Designing a minibinder for a bacterial pyrophosphokinase

A phenylalanine sits in a loop of this target, just past a proline and the end of a strand, with helices close by. The protein is 2-amino-4-hydroxy-6-hydroxymethyldihydropteridine pyrophosphokinase, a folate-pathway enzyme from Gammaproteobacteria.

Target sequence: MNRAHIGLGANLGDPPAQIRVALTALGALGRVLAVSPFYRTPPMGPADQPDFCNAVAIVQSELSPQALMQALLDIERAAGRVRGAKWGPRVLDLDLLHVDGVELMTPELTLPHPGIADRSFVLKPWADIAPTAVVPGVGCIGDLASKLGAVDITLW

Starting binder, 65 residues: QRIRFTEADLREVRERSRNLLAIYLDGFEEPEVFAFQVAEYIVRLEFFSPDRVRVRIYRDGEEER

Folding the sequences together gives this model.
Amino acid sequence: MNRAHIGLGANLGDPPAQIRVALTALGALGRVLAVSPFYRTPPMGPADQPDFCNAVAIVQSELSPQALMQALLDIERAAGRVRGAKWGPRVLDLDLLHVDGVELMTPELTLPHPGIADRSFVLKPWADIAPTAVVPGVGCIGDLASKLGAVDITLW
Amino acid sequence: QRIRFTEADLREVRERSRNLLAIYLDGFEEPEVFAFQVAEYIVRLEFFSPDRVRVRIYRDGEEER
Repeated sequence: MNRAHIGLGANLGDPPAQIRVALTALGALGRVLAVSPFYRTPPMGPADQPDFCNAVAIVQSELSPQALMQALLDIERAAGRVRGAKWGPRVLDLDLLHVDGVELMTPELTLPHPGIADRSFVLKPWADIAPTAVVPGVGCIGDLASKLGAVDITLW
Repeated sequence: QRIRFTEADLREVRERSRNLLAIYLDGFEEPEVFAFQVAEYIVRLEFFSPDRVRVRIYRDGEEER
């Protein structure tokens, strides 16, 4: 039984609806225990992209961490690659952030996710639902979020 | 347990709860659980239907038994 922390993001079409569809798909992998509020975050990099909708969810599953990662990739593929553009913007991003009690470093999967500390759009919603989570090699999620300062992130 | 929200904390709880209710009503068709932190507490909204929501509040790190 694995408790997985999953980052969700979407910036095309109806982003909250894309997050909702993703949450339904996560329910097929196990039980969605909690979902953070949805946040509007500005796009990074080149202008002319819509704002992102970001959230974090906690899912309890019998799948191994590797099987969870593959399932997330499959969900992204089903959502993101159907509408004609070879390399268009992503409709849905799913990140396996952490699995309680699990540390892995393999070519296919690194847990905890290596980019957590640098991503305000992950830390803010994550701190809402798991502020006392201590993530190996990263720290306490609530503490990291409290150090973000002024960020351009609002409730959707 | 004793829950100590300031007036500002209560305003934040109300604002976030109203926002999450709107999100739930906009497209969720099944029960869903949302959670967010205010001060040292986790506010957990358990939506069973548009008309039935259970609110649980507990100190962060101390889940209900």

All structures here, and all verdicts on whether binding strengthens, weakens or holds, come from computation rather than measurement.

The binder starts with its first helix against the target's Pro37, Phe38 and Tyr39, and its first strand paired with the target's backbone at Val35. Each round mutates the reference, meaning the best binder so far.

What do R16K, N19Q and D60P do together? Predicted affinity increases greatly. In the helix, Arg16 hydrogen-bonds to target Tyr39 and forms a salt bridge with target Asp128; lysine gives up both and rests on target Tyr39 and Leu155. Asn19 only grazes the target, whereas the longer glutamine hydrogen-bonds to its Phe38 backbone and lies against Phe38 and Leu155. In a loop, Pro60 keeps the aspartate's contact with target Pro131 but loses Thr132. Glutamine's reach is a plausible cause, though no mutation is isolated. All three carry forward.

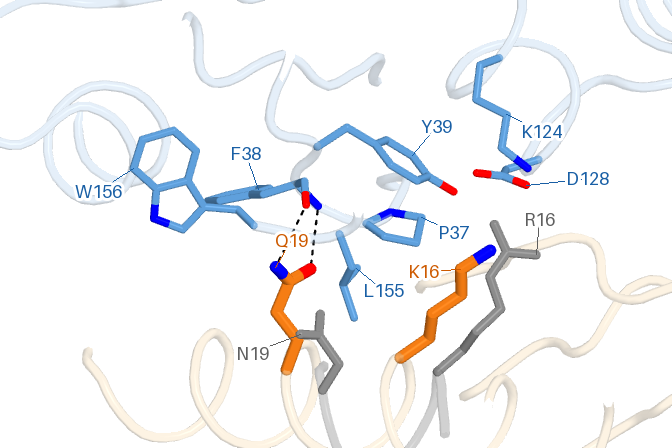
R16K and N19Q near target Phe38, Tyr39, Asp128 and Leu155, with old side chains gray, new ones orange and target residues blue. In every panel, a dashed line is a polar contact in that particular model; the text counts only contacts that most of the models share.

What follows from E29G and E30N? Predicted affinity increases. Neither loop position holds a steady contact before or after, but binder Lys16 now meets target Pro37, and binder Pro31 meets target Val35. Shedding two negative charges or loosening the loop may help its neighbors settle. This becomes the reference.

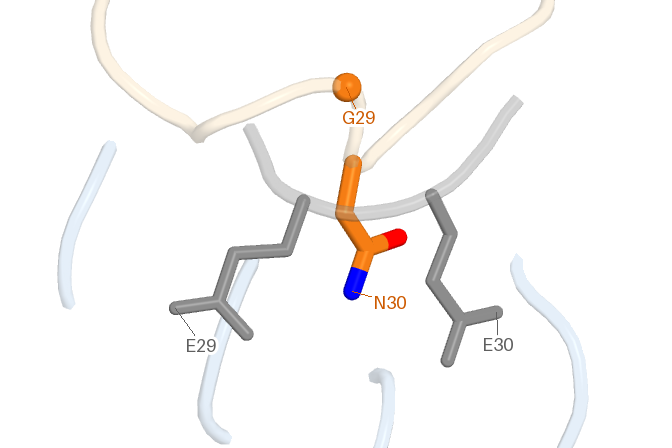
E29G and E30N, with no target residue near enough to draw.

How do G27Y, F34I and Q37L fare? Predicted affinity decreases sharply. The binder shifts, and in its first strand Ile34 loses the phenylalanine's contact with target Val35. Leu37 gains packing on target Ala127, Asp128 and Pro131, while Tyr27, like the glycine, only brushes the target. Binder Gln19, Asp26 and Pro31 each lose a contact, which may outweigh the gains.

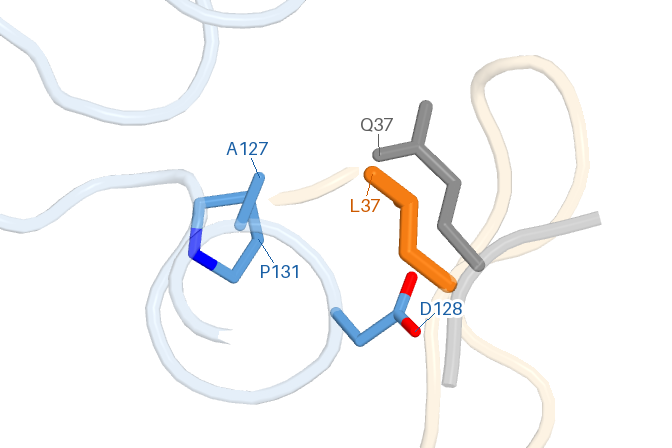
Q37L beside target Ala127, Asp128 and Pro131.

What about K16W with F34Y? There is a large decrease in predicted affinity, and no reliable bound structure emerges. The reference's Lys16 lies on target Pro37 and Leu155, and its Phe34 on target Val35. A bulky indole or an added hydroxyl might fit poorly there.

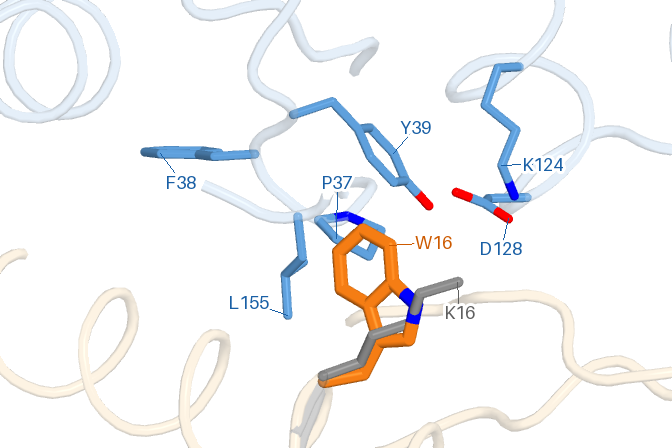
K16W overlaid on the earlier pose, near target Pro37, Tyr39 and Leu155.

What happens with E15D, D26M and A35F? Predicted affinity decreases steeply, leaving the binding mode uncertain. Binder Glu15 scarcely reaches target Leu155, and Asp26 leans on target Arg20. Binder Ala35 pairs backbones with target Val35 and touches Ile129, so a ring in place of its methyl could force the strands apart.

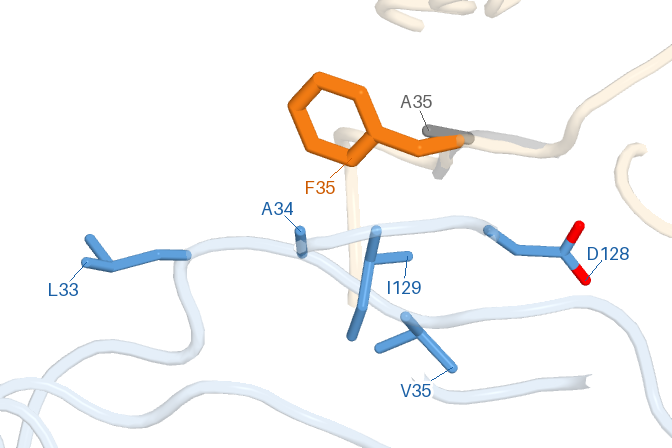
A35F superposed on the earlier pose, beside target Val35 and Ile129.

Where do Q37I and P60K lead? They bring a large decrease in predicted affinity. Ile37 keeps the glutamine's backbone hydrogen bond to target Asp128 and adds packing on Ala127, Asp128 and Pro131. Lys60 touches target Pro131 just as proline does. These contacts do not explain the loss.

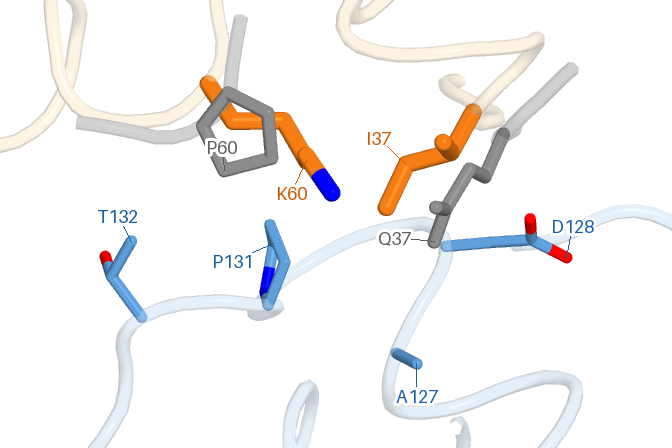
Q37I and P60K near target Ala127, Asp128, Pro131 and Thr132.

How does the binder respond to E15R and Q37G? Predicted affinity decreases. Arg15 makes fuller contact with target Leu155 than glutamate does, and Gly37 retains the backbone bond to target Asp128, but binder Lys16 slips off target Pro37. Glycine may also make the strand less stable.

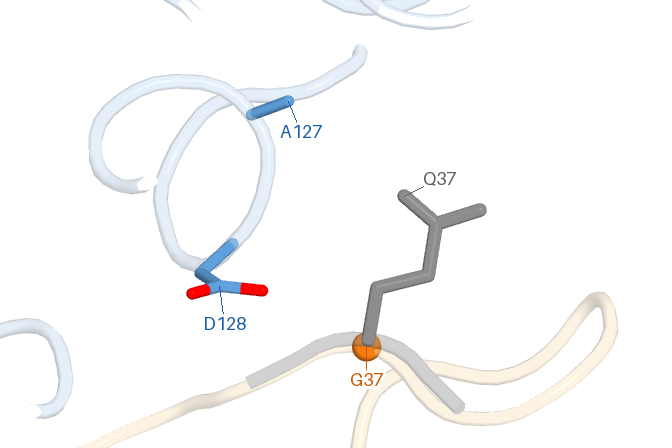
Q37G beside target Ala127 and Asp128.

What comes of F34W and P60Y? Predicted affinity decreases markedly, with no dependable pose. Larger rings replace the binder's Phe34, on target Val35, and its Pro60, on target Pro131. Either could crowd its partner.

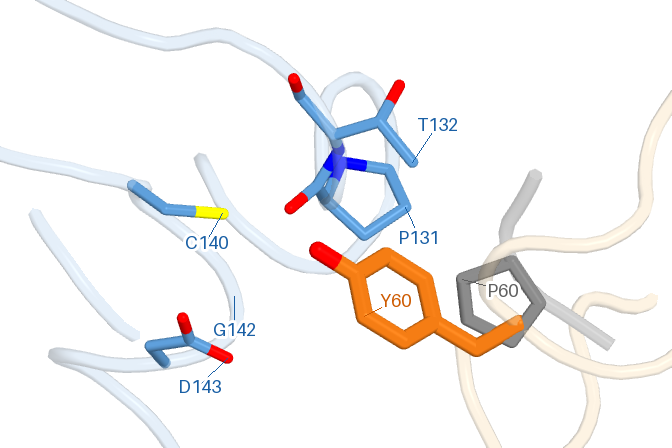
P60Y placed on the earlier pose, near target Pro131 and Thr132.

And E15Y, I23M and F34Y? A large decrease in predicted affinity results, and the complex is poorly defined. Besides altering the marginal position 15, this set changes two nonpolar contacts: binder Ile23 on target Phe38, and binder Phe34 on target Val35. Flexible methionine and more polar tyrosine may match them less well.

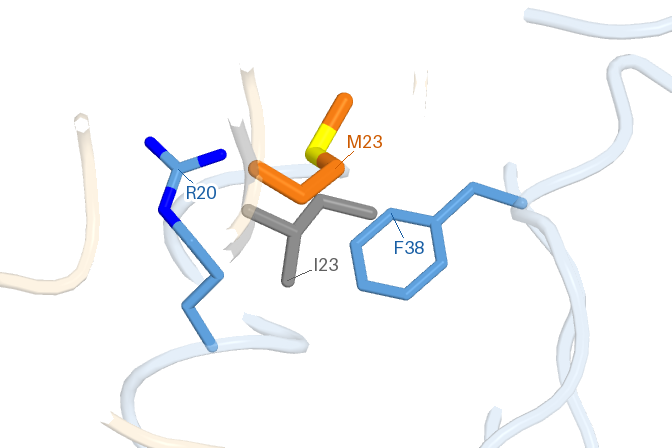
I23M near target Arg20 and Phe38.

What is the effect of L20I and F34L? Predicted affinity decreases heavily, and no trustworthy pose remains. The reference rests Leu20 on target Pro37 and Phe34 on target Val35. Both replacements stay hydrophobic, which suggests that shape matters too.

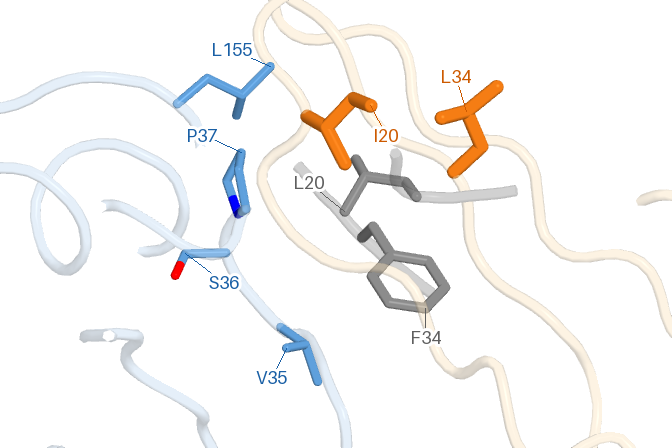
L20I and F34L overlaid on the earlier pose, near target Val35 and Pro37.

How do Q19E and F34Y turn out? Predicted affinity decreases greatly, without a clear bound arrangement. Glutamate lacks the amide with which binder Gln19 can donate a hydrogen bond to the target's Phe38 backbone. Yet F34Y, at the contact with target Val35, appears in earlier losses and might suffice alone.

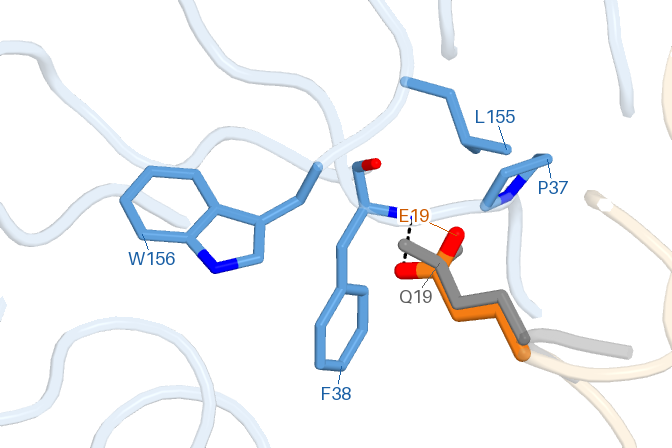
Q19E near target Phe38, Leu155 and Trp156.

What do E15R, P31G and P60E bring? The decrease in predicted affinity is large, and the pose is unresolved. Binder Glu15 has little contact to lose, but Pro31 nestles against target Leu23, Val32 and Val35, and Pro60 against target Pro131. Removing both prolines probably costs loop rigidity as well as packing.

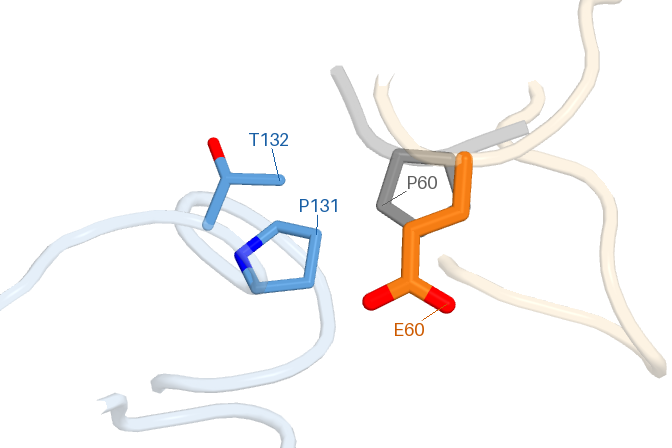
P60E beside target Pro131 and Thr132.

What if D26Y accompanies F34M? Predicted affinity decreases sharply, and the binder finds no convincing placement. Tyrosine removes the negative charge beside target Arg20, and methionine removes the ring over target Val35. Their effects cannot be separated.

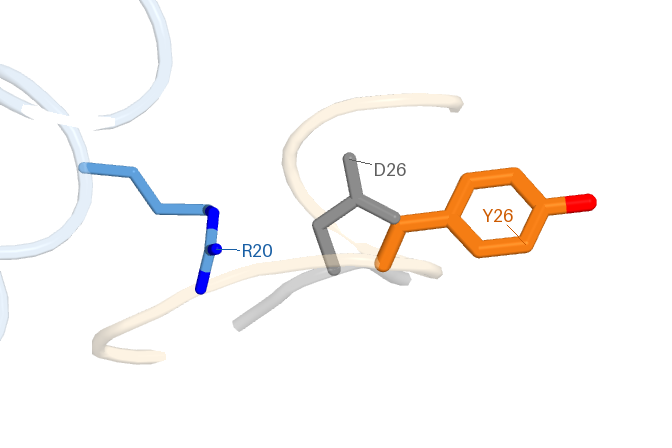
D26Y set on the earlier pose, beside target Arg20.

What do K16M and D26Q change? Predicted affinity is essentially unchanged. Met16 keeps target Leu155, loses Pro37 and removes a positive charge near target Lys124. Gln26, like the aspartate, hydrogen-bonds to and lies against target Arg20. Neither binder charge seems essential, although the effects could cancel. The reference stays.

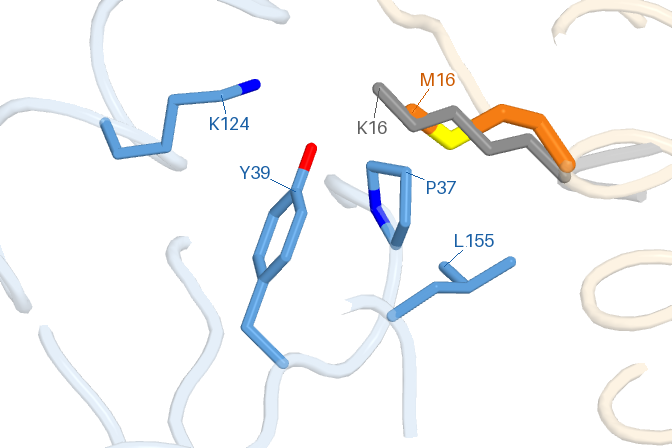
K16M near target Pro37, Tyr39, Lys124 and Leu155.

How about Q19S and F36T? Predicted affinity decreases steeply, with no reliable complex. Serine is probably too short for binder Gln19's bond to the target's Phe38 backbone. Threonine offers far less surface than binder Phe36, which covers target Pro37 and Asp128 from the strand.

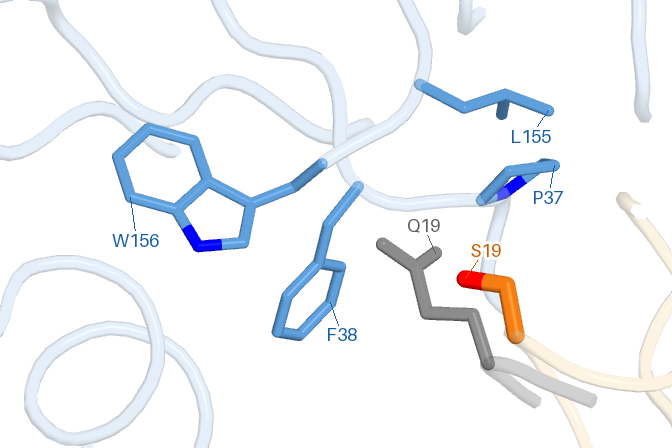
Q19S near target Phe38 and Leu155.

What results from Q19S, L20P and P60E? Predicted affinity again decreases greatly, and the pose is uncertain. Position 19 is shortened beside target Phe38, and a charge arrives beside target Pro131. Proline, replacing the leucine on target Pro37, may also break the binder's helix.

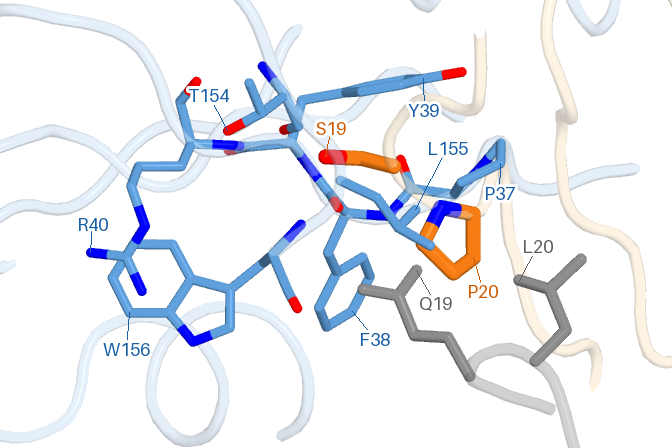
Q19S and L20P overlaid on the earlier pose, near target Pro37, Phe38 and Leu155.

Where do L20W, I23T and P31A leave the binder? They produce a large decrease in predicted affinity and no credible pose. Tryptophan may crowd target Pro37, while threonine and alanine offer less nonpolar surface to target Phe38 and the Leu23–Val35 patch, respectively.

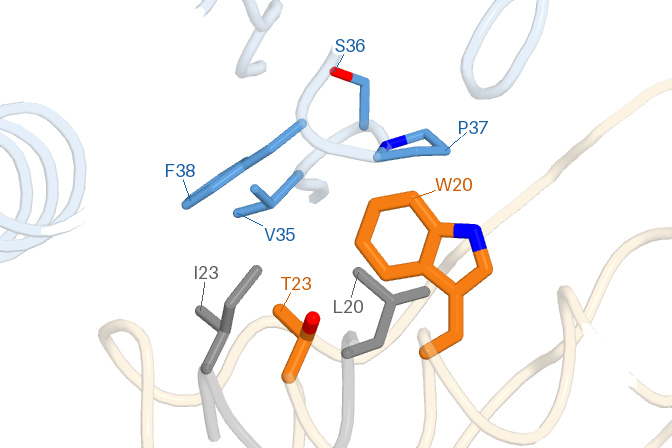
L20W and I23T near target Val35, Pro37 and Phe38.

What happens under D26H and F36R? Predicted affinity decreases markedly, with the binding mode undetermined. Histidine replaces the acid beside target Arg20. Arginine could in principle pair with target Asp128, but it removes the binder's ring from target Pro37, perhaps the greater cost.

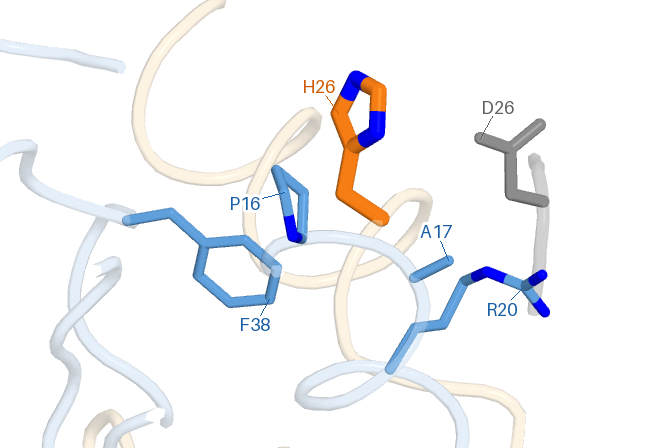
D26H superposed on the earlier pose, near target Arg20 and Phe38.

What do L20A and A22R do? Predicted affinity increases. Alanine gives up the leucine's contact with target Pro37, and position 22 has no steady target contact before or after. Direct contacts therefore do not explain the gain; the helix may simply sit more comfortably. Both mutations are kept.

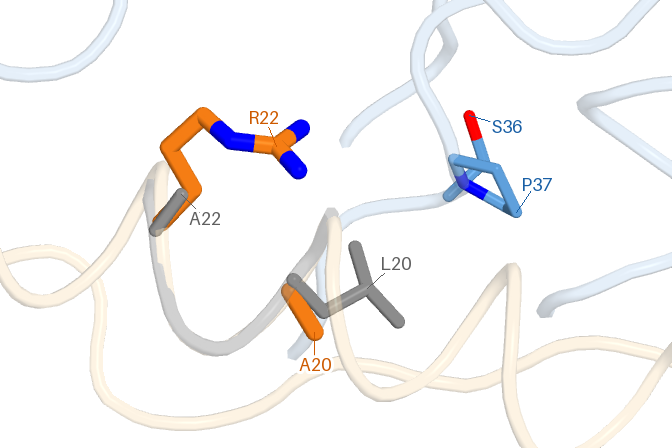
L20A and A22R near target Ser36 and Pro37.

That design is the best overall, with a confidently modelled interface and a large increase in predicted affinity over the start. It carries R16K, N19Q, L20A, A22R, E29G, E30N and D60P.

Final binder: QRIRFTEADLREVREKSRQALRIYLDGFGNPEVFAFQVAEYIVRLEFFSPDRVRVRIYRPGEEER

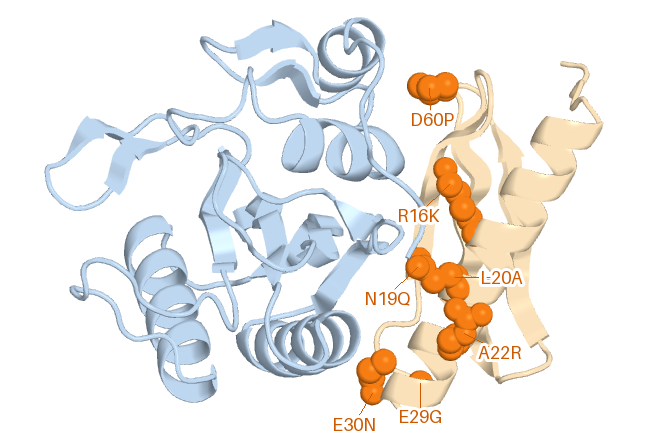
The final complex, with the target pale blue, the binder pale orange and side chains that differ from the start as orange spheres.

What does this target want from a binder? The predictions favor a strand that pairs with target Val35 through binder Val33 and a small Ala35, with phenylalanines at 34 and 36 covering target Val35 and Pro37, and Gln37 bonded to target Asp128. From the helix, they favor Gln19 reaching the target's Phe38 backbone, Ile23 against that residue's ring, and a long, unbranched side chain at 16 on target Leu155. Aspartate, or possibly glutamine, suits position 26 beside target Arg20, and alanine suffices at 20. Binder Pro31 covers target Leu23 and Val35, while Ile42 and Pro60 meet target Pro131.

The predictions disfavor replacing Phe34, Phe36, Gln37 or either of those prolines, shortening Gln19, and putting large rings at binder positions 16, 20 or 35. Since every round combines mutations, these single-position preferences remain inferences.